The starting design is a 68-residue minibinder with three helices, set against a bacterial GIY-YIG domain-containing protein.

Target: MIETFRLYIEALHPAYERLVASTPFKYAELAEQVVPARGIYLLTEGGQHLYVGRSDSIRQRLRSHCAVSSTHHKAAFAFRLAREACGVPKASYRPEGSRADLMTQEKFRSAFEAQKARLREMDIRVVEEVDPNRQALLEMYVSIALGTPYNDFANH

Starting design: MSKETLKSAEKLVELAMKAEEPEAKEFYVSIMRLAFEKKPQLAPDWEKMSDDEIIKRFKEVVEEKKKQ

Binder helix 1 lies along the target's A136, L137, E139 and M140. Helix 2 reaches from target F5 to I144, and helix 3 rests on target F153. All structures and binding outcomes here come from computation, not experiment. Each mutant is built on the best design so far and compared with it.

## S8H

Can histidine replace binder S8, which hydrogen-bonds to target R54 and E139 and packs against A136 and M140?

Prediction: The change is strongly deleterious. No reliable binding pose emerges, probably because the ring cannot fit the serine's space.

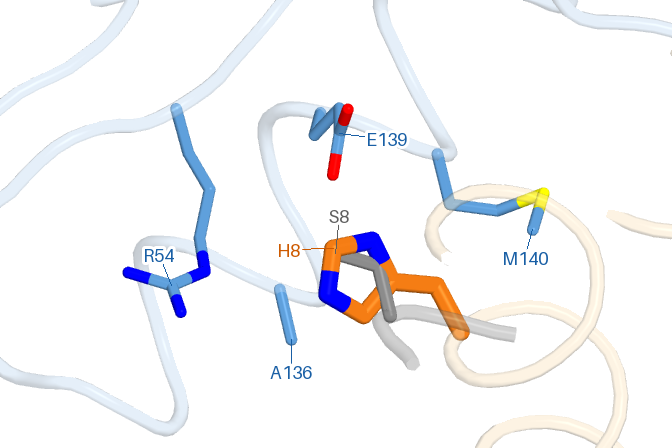
S8H near R54, A136, E139 and M140, with the old side chain gray, the new one orange and target residues blue. In every panel, a dashed line is a polar contact in that particular model; some don't hold up in repeat predictions, and the text doesn't count them.

## K65L

Binder K65, in helix 3, only grazes target D152, N155 and H156. What happens with leucine?

Prediction: This mutant ranks worse. L65 packs against target F153 and the pose shifts. Losing a positive charge near D152 may outweigh the new packing.

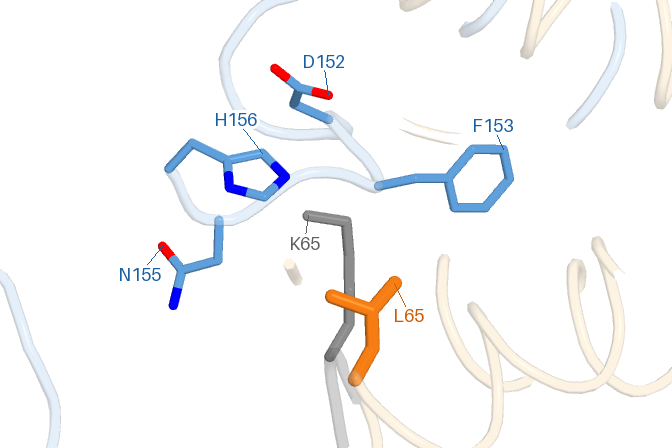
K65L with target D152, F153, N155 and H156.

## A9R

Binder A9 sits against target M140 and F153. How does arginine fare there?

Prediction: It ranks far worse, with no dependable pose. A long, charged side chain likely crowds this hydrophobic spot.

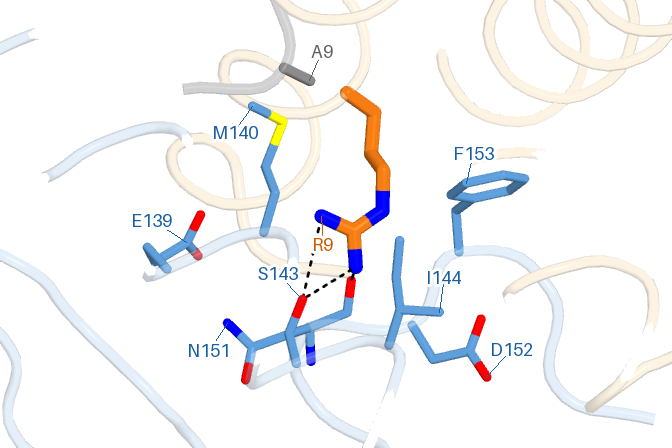
A9R amid target residues including M140 and F153.

## K65Y

What about tyrosine for binder K65, lightly touching the target's D152 loop?

Prediction: The change is deleterious. Y65 packs on target F153 and hydrogen-bonds to the backbone of F153 and A154, but these contacts apparently cannot make up for the lysine.

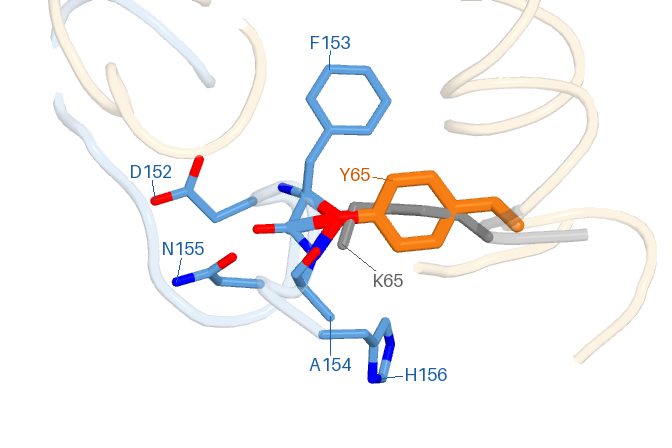
K65Y beside target D152 through H156.

## F27V

Binder F27, in helix 2, packs against target F5, I9 and L12. What does the smaller valine do?

Prediction: The mutant ranks better and becomes the best design so far. V27 contacts target Y8 instead. Binder L34 gains packing on target Y141, while binder K67 loses its backbone hydrogen bond to target Y93. Less bulk may let helix 2 settle more comfortably.

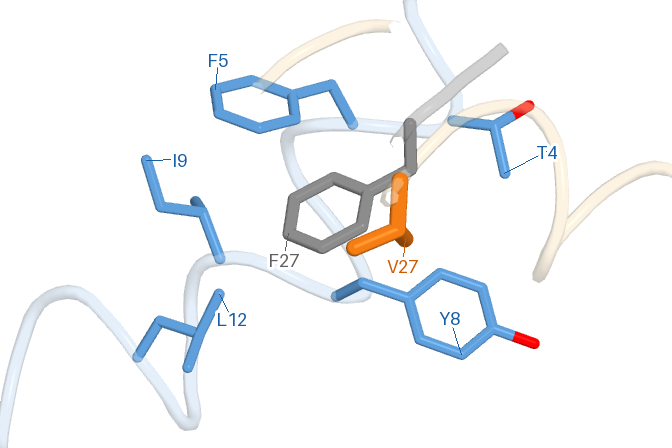
F27V with target T4, F5, Y8, I9 and L12.

## K65Q

With F27V carried forward, binder K65 packs on target F153 and hydrogen-bonds to its backbone. Can glutamine do that job?

Prediction: The change is strongly deleterious. Q65 packs against target F153 and A154 but lacks the hydrogen bond, suggesting that polarity alone cannot replace lysine's reach and charge.

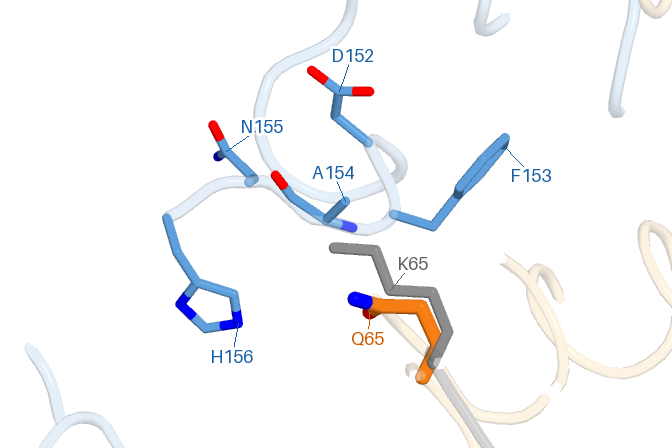
K65Q alongside target D152 through H156.

## V27P

Binder V27 rests on target Y8. How does proline compare?

Prediction: Proline ranks far worse, and the model cannot place the binder with confidence. With no backbone NH to donate a hydrogen bond, proline probably disturbs helix 2.

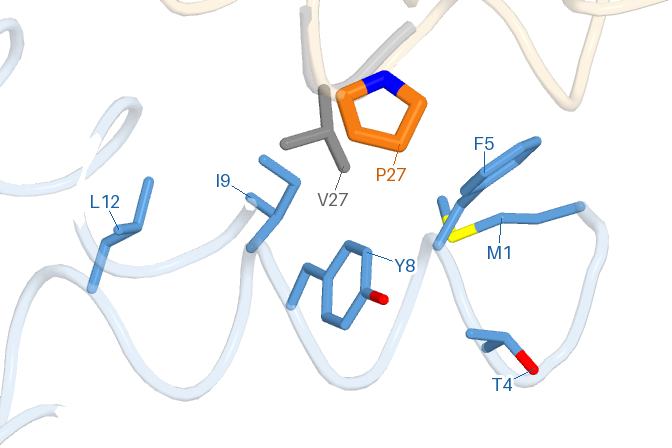
V27P near target residues including F5 and Y8.

## L15H

Binder L15, in helix 1, packs against target N133 and L137. What if it becomes histidine?

Prediction: The effect is strongly deleterious, leaving no reliable pose. A polar ring is likely a poor partner for the target's leucine.

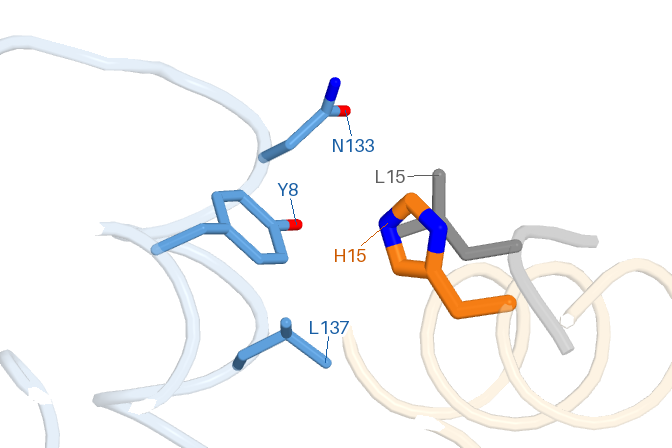
L15H with target Y8, N133 and L137.

## K65A

What comes of trimming binder K65, with its packing and backbone hydrogen bond at target F153, to alanine?

Prediction: This mutant ranks far worse. A65 still touches F153, but the hydrogen bond goes, as does binder A9's packing on F153. Every replacement tried here removes the positive charge, a plausible common cause.

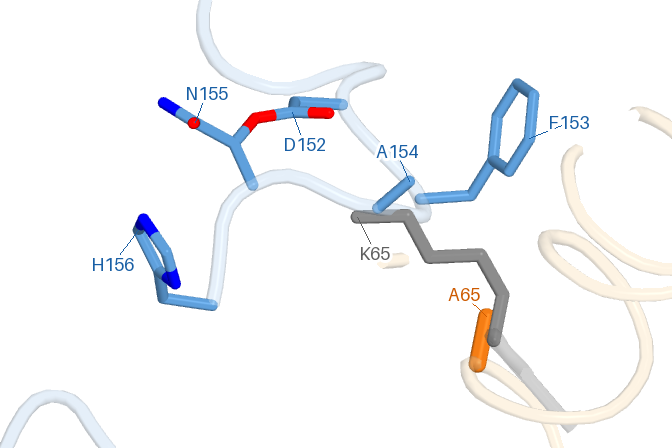
K65A next to target D152 through H156.

## S8P

Could proline stand in for binder S8, the hydrogen-bond partner of target R54 and E139?

Prediction: The change is strongly deleterious, with no convincing pose. Proline removes the hydroxyl and probably distorts helix 1 as well.

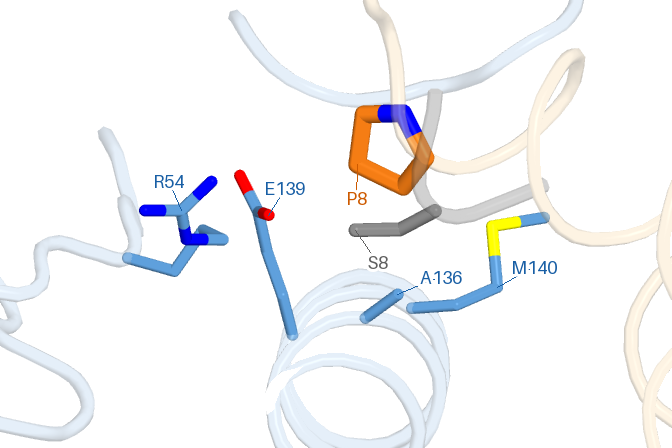
S8P with target R54, A136, E139 and M140.

## E26P

Binder E26, in helix 2, has no lasting contact with the target. What does proline do here?

Prediction: It ranks far worse. P26 makes no lasting contact either, and binder A9 loses its packing on target F153. The damage is probably indirect, through a strained helix.

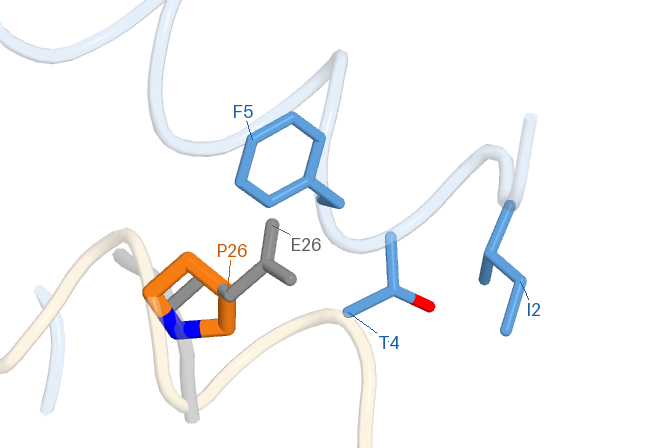
E26P near target I2, T4 and F5.

## A9G

Binder A9 packs on target M140 and F153. How does glycine fare?

Prediction: Glycine is strongly deleterious. G9 hardly reaches either residue, although binder E4 gains packing on target R61. Alanine's methyl seems to fill a small space, and it also favors a helix more than glycine does.

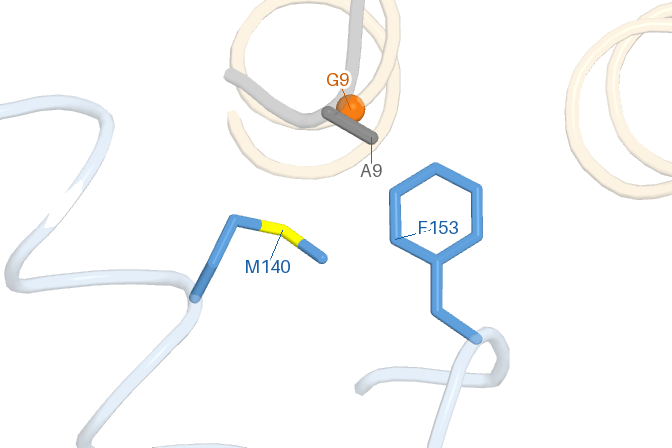
A9G with target M140 and F153.

## E23D

Binder E23, in helix 2, makes no stable target contact. What happens when it shortens to aspartate?

Prediction: The mutant ranks worse, despite a new hydrogen bond to target T4. The contacts do not explain this, though aspartate's weaker preference for helices might.

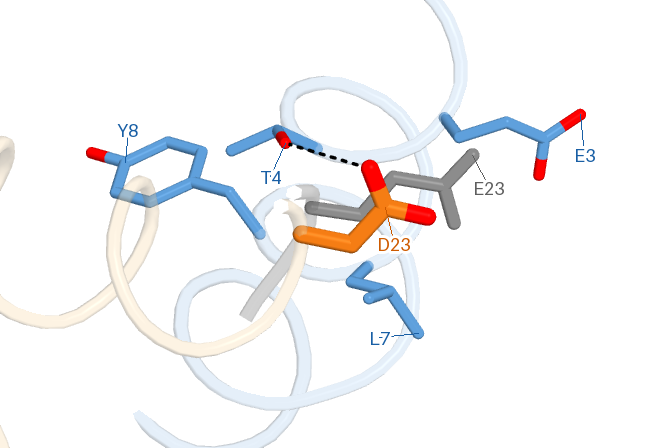
E23D beside target E3, T4, L7 and Y8.

## L12I

Binder L12 just brushes target L137 and M140. How does its isomer, isoleucine, compare?

Prediction: It ranks far worse, and no trustworthy pose is found. Such light contacts offer little explanation, but branching nearer the backbone may upset the packing of helix 1.

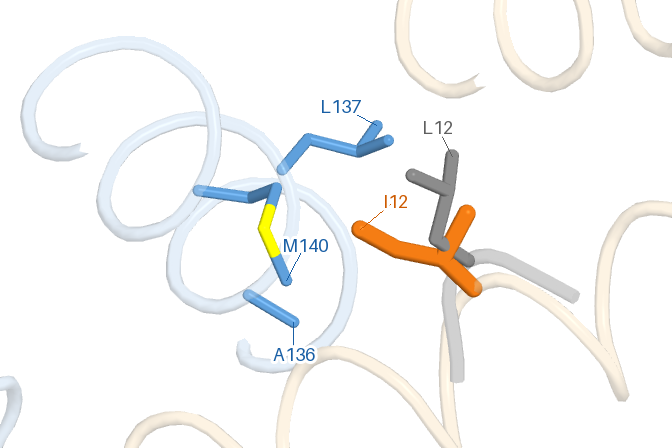
L12I with target A136, L137 and M140.

## M1L

In the best design so far, binder M1 packs on target F153. What does leucine bring to the start of the chain?

Prediction: The change is strongly deleterious. L1 packs on target Y51 instead, and binder K39 gains contact with target A154. Methionine's longer, flexible side chain may be better at reaching F153.

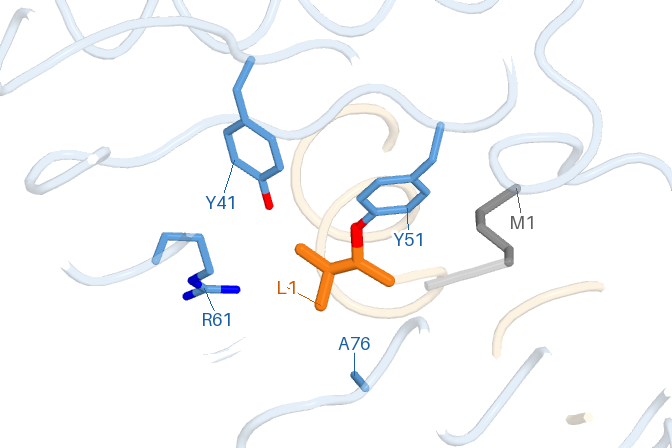
M1L near target Y41, Y51, R61 and A76, with the old binder overlaid on the new pose.

## E23P

How about proline for binder E23, which has no steady partner on the target?

Prediction: This ranks far worse, with no reliable pose. Like aspartate, proline is a poorer helix former than glutamate, which may account for both results.

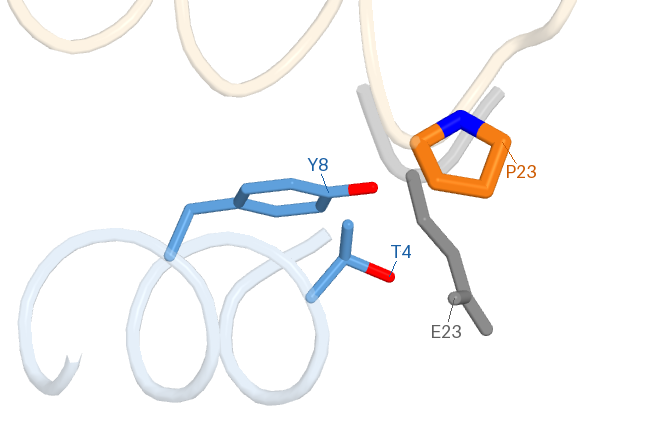
E23P with target T4 and Y8.

## V61R

Binder V61, in helix 3, packs against target F153. What happens with arginine?

Prediction: The change is beneficial, and this is now the best design so far. Binder R61 keeps the packing and hydrogen-bonds to the backbone of target F153 and N155. Its long stem and charged tip seem to suit an aromatic ring flanked by accessible backbone.

Nearby contacts rearrange. Binder M1, L12 and K39 gain packing on target D152, M140 and A154, respectively. Binder K39 loses a salt bridge to D152, and K65 gives up its contacts with F153.

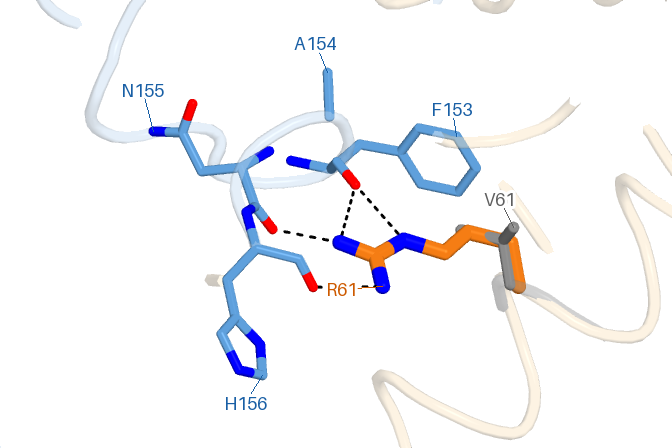
V61R with target F153, A154, N155 and H156.

## E4L

With F27V + V61R in place, binder E4 forms a salt bridge with the target's own R61. Can leucine take its place?

Prediction: Leucine is strongly deleterious, and no dependable pose emerges. It cannot pair with arginine's charge, a loss that likely loosens the start of helix 1.

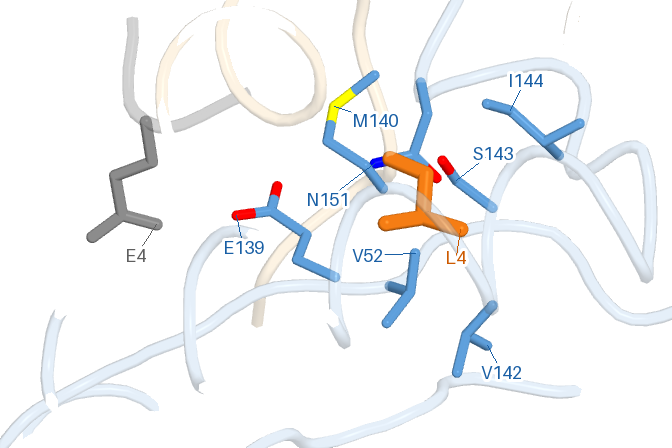
E4L near target residues including V52, E139 and M140, with the mutant overlaid on the earlier design's pose.

## S8L

Binder S8 still hydrogen-bonds to target R54 and E139 and packs on A136 and M140. How does leucine do?

Prediction: The mutant ranks far worse, without a credible pose. As with histidine and proline, the likely problem is losing a small hydroxyl side chain from a tight polar site.

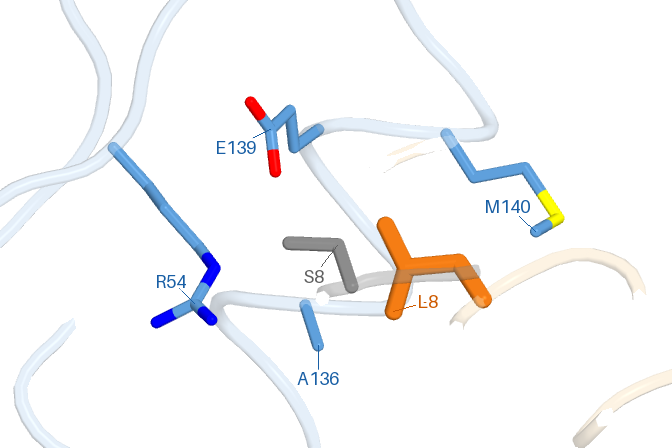
S8L with target R54, A136, E139 and M140.

## The design and its target

The best design overall is F27V + V61R. It ranks far better than the start, and its interface is predicted with confidence.

Final design: MSKETLKSAEKLVELAMKAEEPEAKEVYVSIMRLAFEKKPQLAPDWEKMSDDEIIKRFKERVEEKKKQ

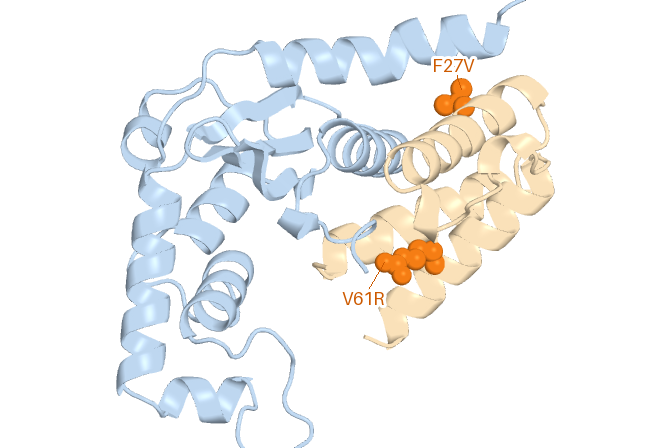
The final complex, with the target pale blue, the binder pale orange and the changed side chains as orange spheres.

On binder helix 1, the predictions favor a close fit. S8 supplies a small hydroxyl for target R54 and E139, A9 a methyl for M140, and E4 a negative charge for target R61. Leucines at binder positions 12 and 15 cover target M140 and L137. Binder S2 and T5 add modelled hydrogen bonds, though neither was varied.

On helix 2, valine is favored over phenylalanine at position 27, even though V27 is not among the final design's main contacts. Binder Y28, I31, L34 and A35, also untested, pack along target L137, Y141, I144 and A145.

Around target F153, the predictions favor hydrophobic packing from binder M1, F58 and V62, together with long, positive side chains at binder positions 61 and 65 that hydrogen-bond to the loop's backbone.

They argue against bulk at binder positions 8 and 9, glycine at 9, removing the charge at 4 or 65, and proline in helices 1 and 2. Even conservative changes such as L12I, M1L and E23D are predicted to be deleterious, and a new contact alone does not ensure a better rank.